Designing a minibinder against an Anaerolineae SRPBCC family protein

The chemical problem at this site is that an exposed strand edge, greasy side chains and charged groups lie close together, so a binder has to displace water without leaving polar groups unpaired. The target is an SRPBCC family protein from Anaerolineae, and the binder is a 74-residue minibinder that meets it with two helices, a strand and loops. All structures and binding effects here are computed, not measured.

Target sequence: MGYAQATNDIHAPIEAVWDALNDINQTPAWVEGLERAEVITPPPYGVGTIYTDYNRLGPFLQVTNWQITRFEPYAQQVHESQSRVLPSAMTLTLTAIPEGARLDMAVDYRFLPRFGMMGRLLEKWVMNRLLAQVLKQNQVNLNTYLRHTG

Starting binder: GNFSPEVDREMDEAAKRIFGRPVPEFYVIEDDVEDGTEEGEEQDRIEAKFMEFFLEMVAEFLRDVDEILRRHAQ

This is the structural model for those sequences.
């Protein structure tokens, strides 16, 4: 099982950070490699919400359905995917701090489950590093995205 | 890894260059494709192409890592 994690302090009110995480359709503005995202299920946003994202992975466009399986306002949400190439559970955790909010993004995943041990080796040697870099960049981007909405 | 901060940075830069480069062609990978159908078989072929492409990029990355480590060896 692969694992990647990044934590950063976001210099915006915790409510603004939470709202940005919930605003799935606007996440391409700050999520690295994300071309489009659309919530499919009707409001309200929370447990049971399903959305589709469109991520570029080199020459591949991955169309992934995600479902929210845990939703604790201003604290935590979990998104799960049964993707063919990167089934994942993404945990987003917020903590209030004096200057804004601390955001932890963690992903438990399996890379290329149909390819057995080769997928496991790639998880260990390559994917953990790549995903951690993506998570770190997304936190930087979110900080920039929210800088003027304070 | 237990690499120096400078080696880690160079490895990160190589990874971004190799795995992040744009390409003109796209293959679409779909989640909701049933195994045993024609669509499922096409997705299996696309996943094999993805693995092949990814392994080529990994090979390129490992050559860059080897170069980086040799430059920093004493």
């Amino acid at each position: 099982m692969g694992y990647a994690q990044a934590t950063n302090d976001i210099h915006a009110p915790i409510e603004a950070v939470w709202d940005a995480l919930n605003d799935i359709n606007q996440t391409p503005a700050w999520v690295e490699g994300l071309e489009r995202a659309e919530v499919i299920t009707p409001p309200p946003y929370g447990v049971g919400t399903i959305y589709t994202d469109y991520n570029r992975l080199g020459p591949f466009l991955q169309v992934t359905n995600w479902q929210i399986t845990r939703f604790e306002p201003y604290a935590q949400q979990v998104h799960e995917s049964q993707s063919r190439v990167l089934p994942s559970a993404m945990t987003l955790t917020l903590t209030a701090i004096p200057e804004g909010a601390r955001l932890d993004m963690a992903v438990d995943y399996r890379f290329l489950p149909r390819f057995g041990m080769m997928g496991r080796l790639l998880e260990k040697w390559v994917m953990n590093r790549l995903l951690a870099q993506v998570l770190k960049q997304n936190q930087v981007n979110l900080n920039t995205y929210l800088r003027h909405t304070g | 890894g237990n690499f120096s901060p400078e080696v880690d940075r160079e490895m990160d830069e190589a990874a971004k260059r190799i795995f992040g480069r744009p390409v003109p062609e796209f293959y679409v990978i779909e989640d909701d494709v049933e195994d045993g159908t024609e669509e499922g078989e096409e997705q299996d072929r696309i996943e094999a192409k993805f693995m092949e492409f990814f392994l080529e990029m990994v090979a390129e990355f490992l050559r860059d890592v080897d170069e980086i480590l040799r430059r920093h060896a004493q």

The first variant has isoleucine in place of Phe26, a binder loop residue resting on target Arg56. The swap makes no real difference to predicted binding. Isoleucine rests on the same arginine, which suggests that this contact does not need a ring.

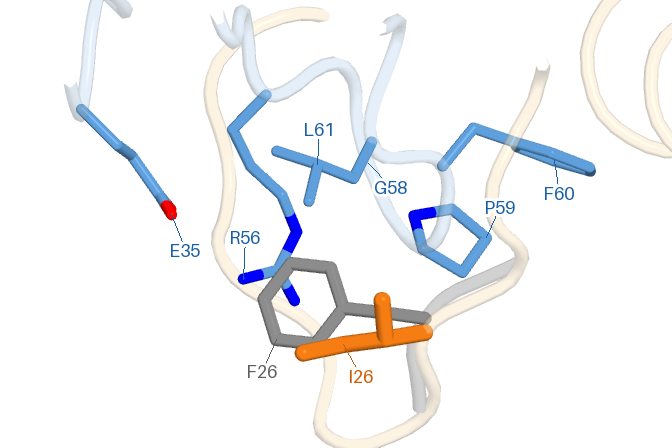
Isoleucine in place of Phe26 near target Arg56, with the old side chain gray, the new one orange and target residues blue. Each close-up shows one of several predicted models, with close polar atoms joined by dashes; a bond that most other predictions lack is treated as absent in the text.

Next come asparagine in place of Asp31 and isoleucine in place of Phe53. The loop aspartate hydrogen-bonds to the target backbone at Val63 and Asn65, while the phenylalanine, on the second helix, covers target Gly58, Pro59 and Phe60. What the pair does, basically, is leave modelled binding as it was. Asparagine bonds to target Val63, Thr64, Ser83 and Arg84, and isoleucine no longer reaches Gly58. Opposing effects could be cancelling.

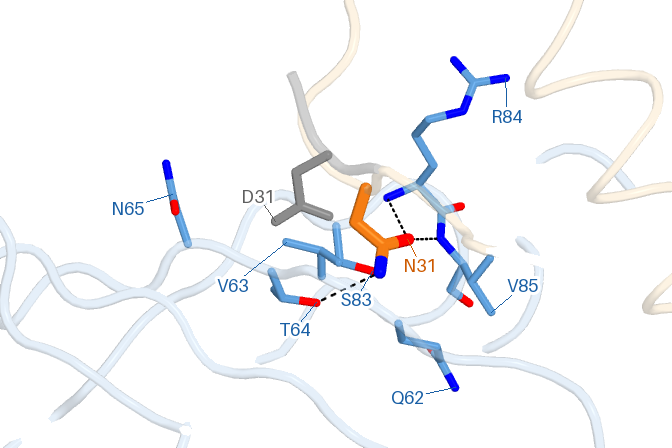
Asparagine in place of Asp31, with target Val63, Thr64, Asn65 and Ser83.

Another variant puts isoleucine in place of Phe50, which projects from the second helix toward target Leu57, Phe60, Phe111 and Leu112. Relative to the best design so far, predicted binding is unchanged. Isoleucine touches target Phe60, Val85 and Leu112, so a smaller hydrophobe apparently finds enough to hold.

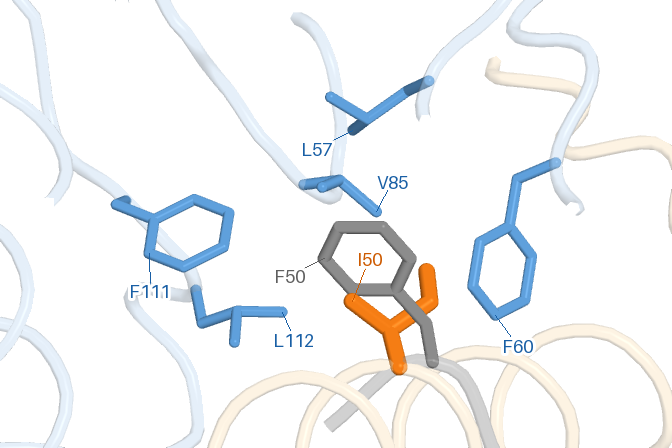
Isoleucine in place of Phe50, among target Leu57, Phe60, Phe111 and Leu112.

Now take isoleucine in place of Val28 with tryptophan in place of Phe54. The strand valine grazes target Leu61 and Val63, and the helical phenylalanine meets target Phe111, Leu122, Val126 and Met127. In the model, this variant seems to bind about as strongly as the start. Isoleucine settles against Leu61, while tryptophan trades Leu122 and Val126 for target Leu130, perhaps shifting the packing more than improving it.

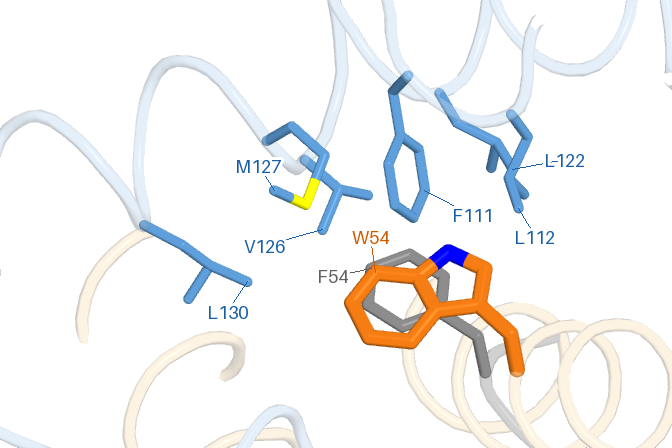
Tryptophan in place of Phe54, with target Phe111, Met127 and Leu130.

Tyrosine in place of Phe26 adds a hydroxyl to the loop ring lying on target Arg56. The computed verdict is unchanged binding. The arginine contact persists, as with isoleucine, so the position looks tolerant.

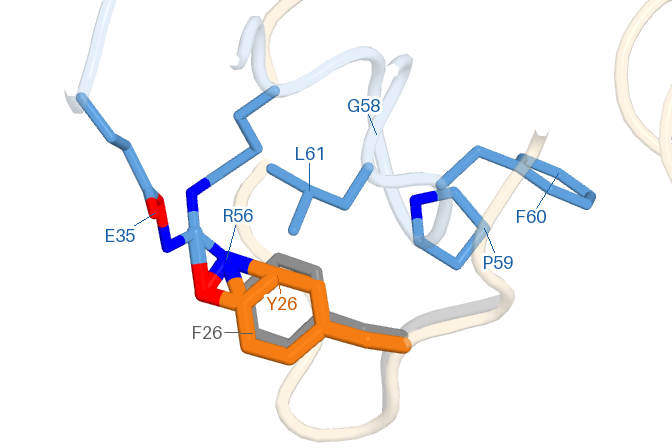
Tyrosine in place of Phe26, near target Arg56 and Pro59.

Leucine in place of Ile29 comes with valine in place of Ile46. From the strand, Ile29 touches target Phe60, Gln62 and Val85 and pairs its backbone with target Leu61 and Val63. Ile46 reaches Phe60 from the second helix. These swaps are predicted to make the design bind no differently. Both new residues keep those contacts, as one might expect from such similar chemistry.

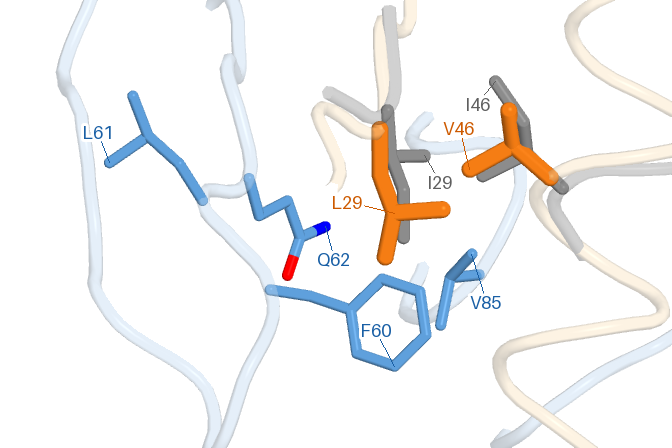
Leucine in place of Ile29 and valine in place of Ile46, with target Phe60, Gln62 and Val85.

Consider histidine in place of Glu47, a second-helix residue that forms salt bridges with target Arg84 and Arg114 and leans on target Val85. What this swap does is reduce predicted binding. No reliable bound structure emerges, so the new contacts are unknown. The likely cause is that a mostly neutral histidine cannot replace a negative charge between two arginines.

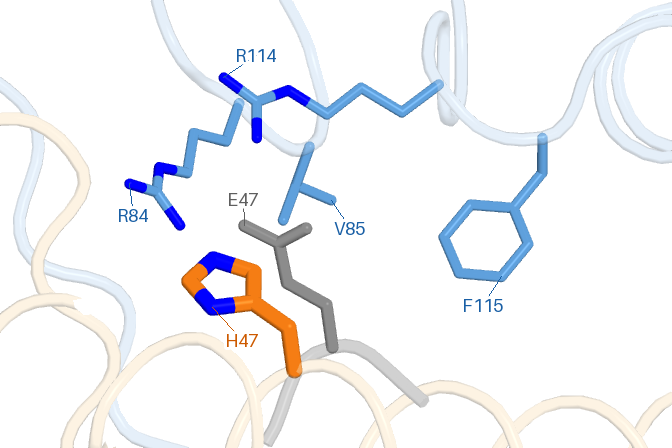
The site of histidine in place of Glu47, with target Arg84 and Arg114.

Leucine in place of Ile29 also appears alone, at the strand position touching target Phe60, Gln62 and Val85. Against the best design so far, computed binding holds steady. Leucine loses Val85 but keeps its backbone pairing, which may matter more than where the side chain branches.

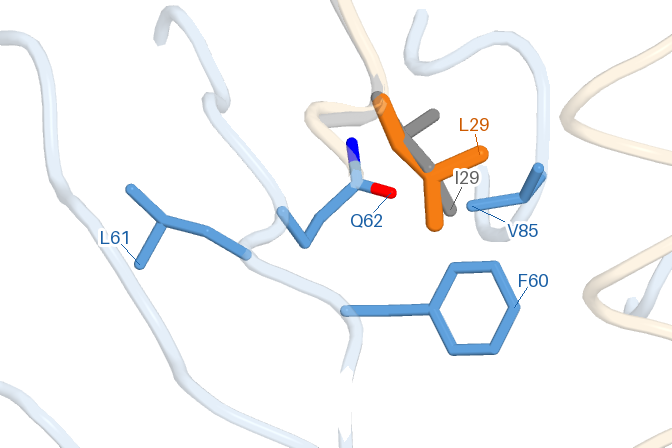
Leucine in place of Ile29, beside target Phe60, Leu61, Gln62 and Val85.

On the second helix, isoleucine in place of Gln43 is paired with lysine in place of Glu47. The glutamine lies against target Arg84, and the glutamate bridges that arginine and target Arg114. This variant is expected to bind less strongly than the start, and its placement on the target is too uncertain to read. Lysine probably repels the arginines, which fits the histidine result, though the glutamine swap may contribute.

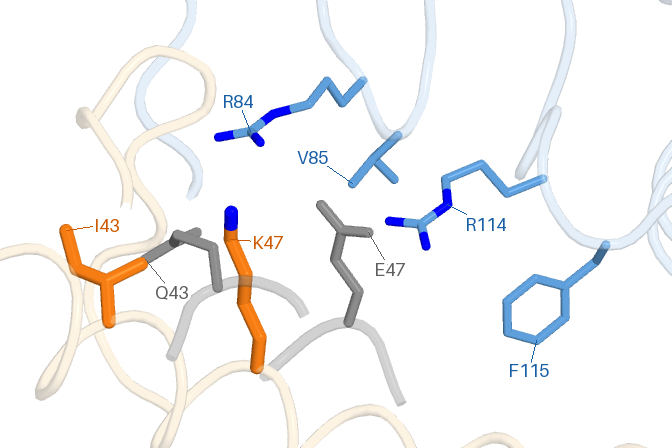
The sites of lysine in place of Glu47 and isoleucine in place of Gln43, with target Arg84 and Arg114.

On the first helix, histidine goes in place of Asp12, which forms a salt bridge with target Arg129 and a hydrogen bond with target Gln133. The verdict is unchanged predicted binding. Histidine loses both bonds and only brushes Gln133. Binder Asp8 still pairs with Arg129, which may make this acid dispensable.

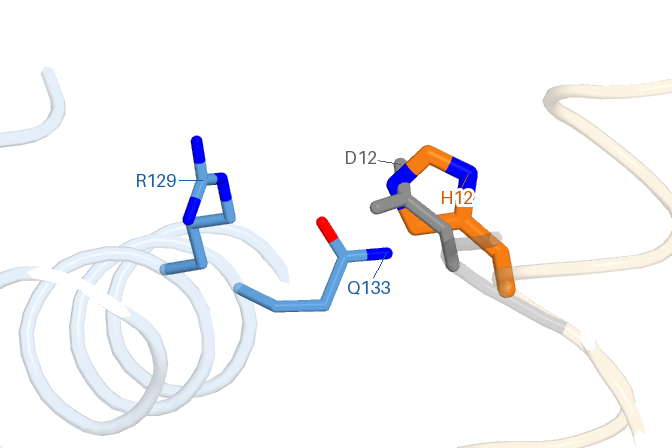
Histidine in place of Asp12, with target Arg129 and Gln133.

The next variant has asparagine in place of Asp44 and isoleucine in place of Lys49, both on the second helix. The aspartate pairs with target Arg84 and Arg114, and the lysine lies along target Phe60. The swaps make no appreciable difference to modelled binding. Asparagine hydrogen-bonds to Arg84 and touches Arg114, while isoleucine hardly reaches Phe60. With binder Glu47 present, a neutral polar group may suffice here.

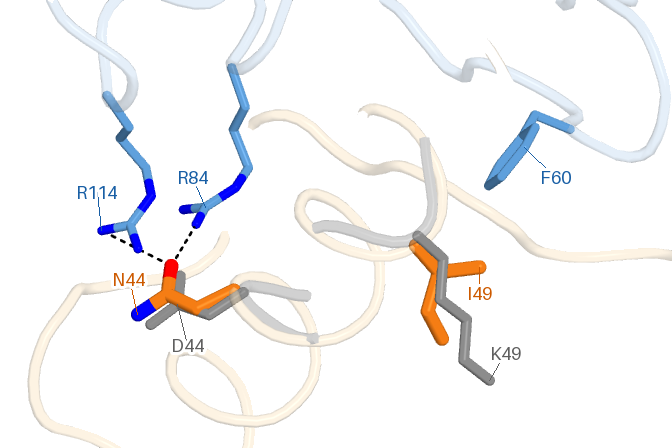
Asparagine in place of Asp44 and isoleucine in place of Lys49, with target Phe60, Arg84 and Arg114.

Tryptophan in place of Phe53 changes the second-helix ring covering target Gly58, Pro59 and Phe60. What it does is boost predicted binding by a large margin, and this becomes the best design so far. The indole keeps those contacts and adds target Leu57. A broad, flat ring probably suits this turn, where glycine leaves the backbone exposed, and covers more of it than phenylalanine or isoleucine can.

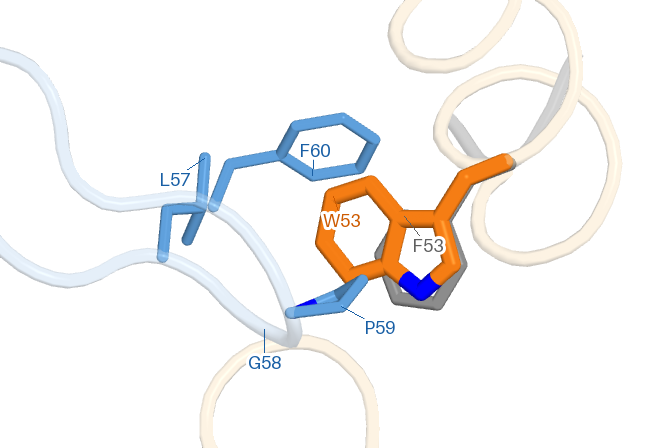
Tryptophan in place of Phe53, with target Leu57, Gly58, Pro59 and Phe60.

With Trp53 carried forward, aspartate in place of Gly40 joins glutamate in place of Asp44 on the second helix. The glycine scarcely meets target Arg84, while Asp44 bridges it and target Arg114. Relative to the Trp53 design, computed binding stays level. Binder Asp40 now bridges both arginines, but binder Glu44 and Asp35 go without Arg84, so the salt bridges seem mostly redistributed.

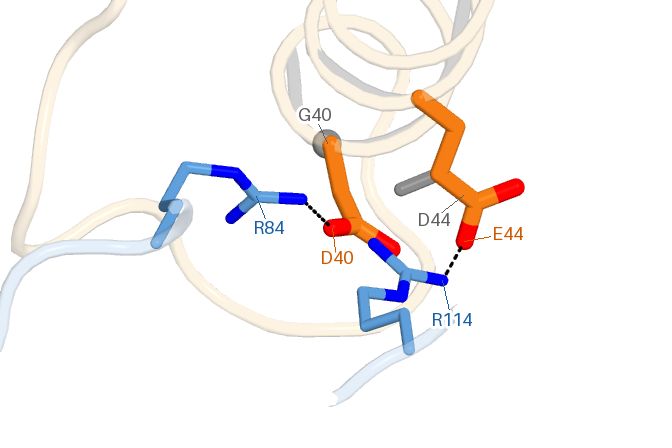
Glutamate in place of Asp44 and aspartate in place of Gly40, with target Arg84 and Arg114.

Aspartate in place of Glu30 shortens a strand residue that only skims target Val63 and Arg84. The variant seems, by prediction, to bind about as strongly as the best design so far. Aspartate is equally peripheral, presumably leaving little to gain or lose.

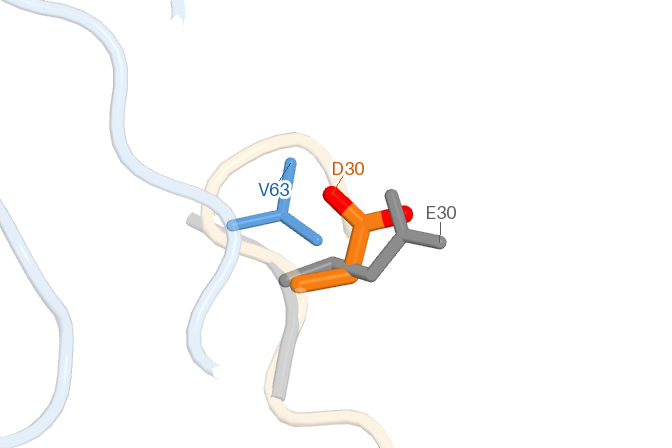
Aspartate in place of Glu30, near target Val63.

Glutamate in place of Asp35 lengthens a binder loop residue that forms a salt bridge with target Arg84. The computed verdict is improved binding, and the swap is kept. Oddly, the glutamate has no stable contact with the target, so the contacts do not explain the gain.

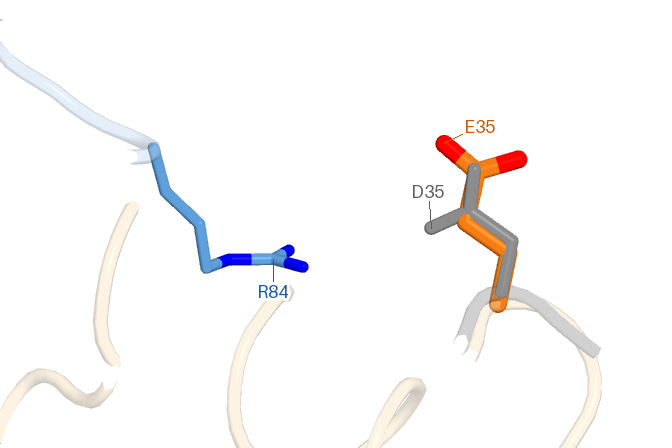
Glutamate in place of binder Asp35, near target Arg84.

Next are methionine in place of Ala15 and serine in place of Val58. The alanine, on the first helix, just reaches target Leu130, and the valine, on the second, sits against target Val126. Together they make the design bind better in the model, and both are carried forward. Methionine spreads across target Val126, Arg129, Leu130 and Gln133, while serine retains Val126. Filling the space over this target helix is a plausible reason, but neither swap is tested alone.

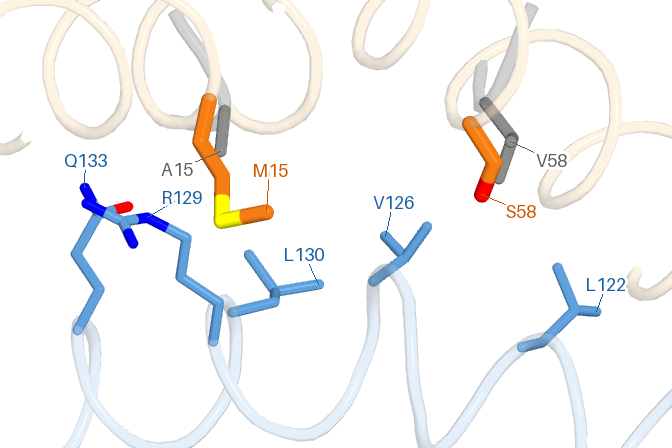
Methionine in place of Ala15 and serine in place of Val58, with target Val126, Arg129, Leu130 and Gln133.

Glutamate in place of Phe19 alters a first-helix residue lying on target Val126 and Leu130. What this does is reduce predicted binding sharply, so the phenylalanine stays. Glutamate touches only Leu130, and binder Ser58 loses Val126 too. The design probably pays both for lost packing and for stripping water from a charge beside nonpolar side chains.

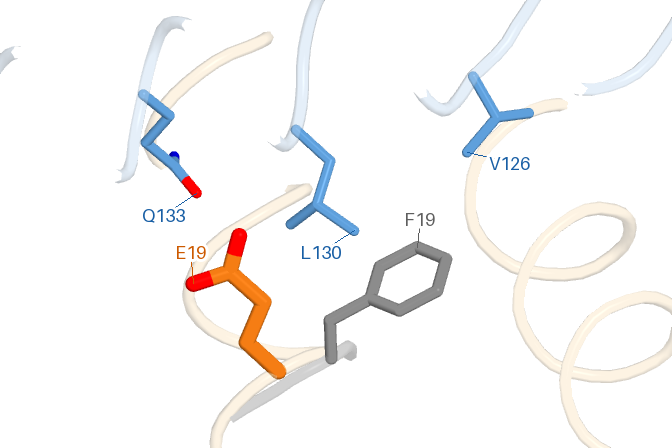
Glutamate in place of Phe19, with target Val126, Leu130 and Gln133.

Phenylalanine in place of Met51 changes a second-helix contact with target Leu112 and Phe115. Relative to the best design so far, predicted binding is about the same, and methionine stays. The ring keeps both contacts and adds target Met118 and Leu122, so touching more residues does not by itself predict a gain.

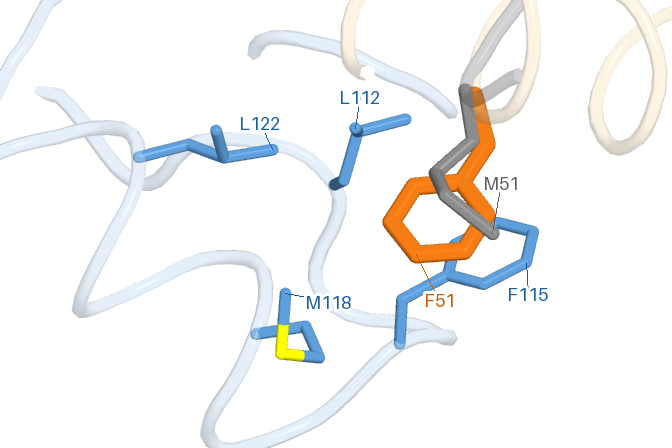
Phenylalanine in place of Met51, with target Leu112, Phe115, Met118 and Leu122.

The best design overall carries Met15, Glu35, Trp53 and Ser58. It is predicted to bind far better than the start, and its interface is modelled with confidence.

Final binder: GNFSPEVDREMDEAMKRIFGRPVPEFYVIEDDVEEGTEEGEEQDRIEAKFMEWFLEMSAEFLRDVDEILRRHAQ

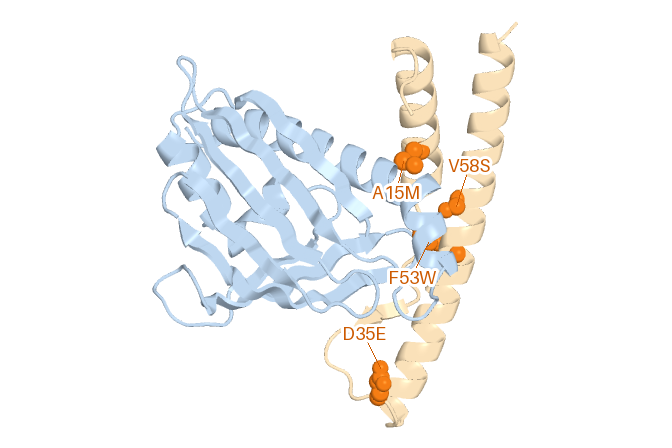
The final complex, with the target pale blue, the binder pale orange and side chains that differ from the start as orange spheres.

For this target, the predictions favor a paired strand flanked by hydrophobic packing. Binder Tyr27 and Ile29 hydrogen-bond through their backbones to target Pro59, Leu61 and Val63, while binder Phe50, Met51 and Phe54 cover the neighboring nonpolar surface and accept the hydrophobic substitutes tried. The clearest preferences are tryptophan at binder position 53, over the target turn from Leu57 to Phe60, and a nonpolar residue such as phenylalanine at 19, against target Val126 and Leu130. Binder Met15 and Ser58 are favored as a pair, and binder Glu35 for reasons that remain unclear.

The predictions also favor an acid at binder position 47, between target Arg84 and Arg114, whereas the acids at 12 and 44 appear replaceable. What they argue against is removing or reversing that charge at 47, or putting an acid on the greasy patch beneath position 19.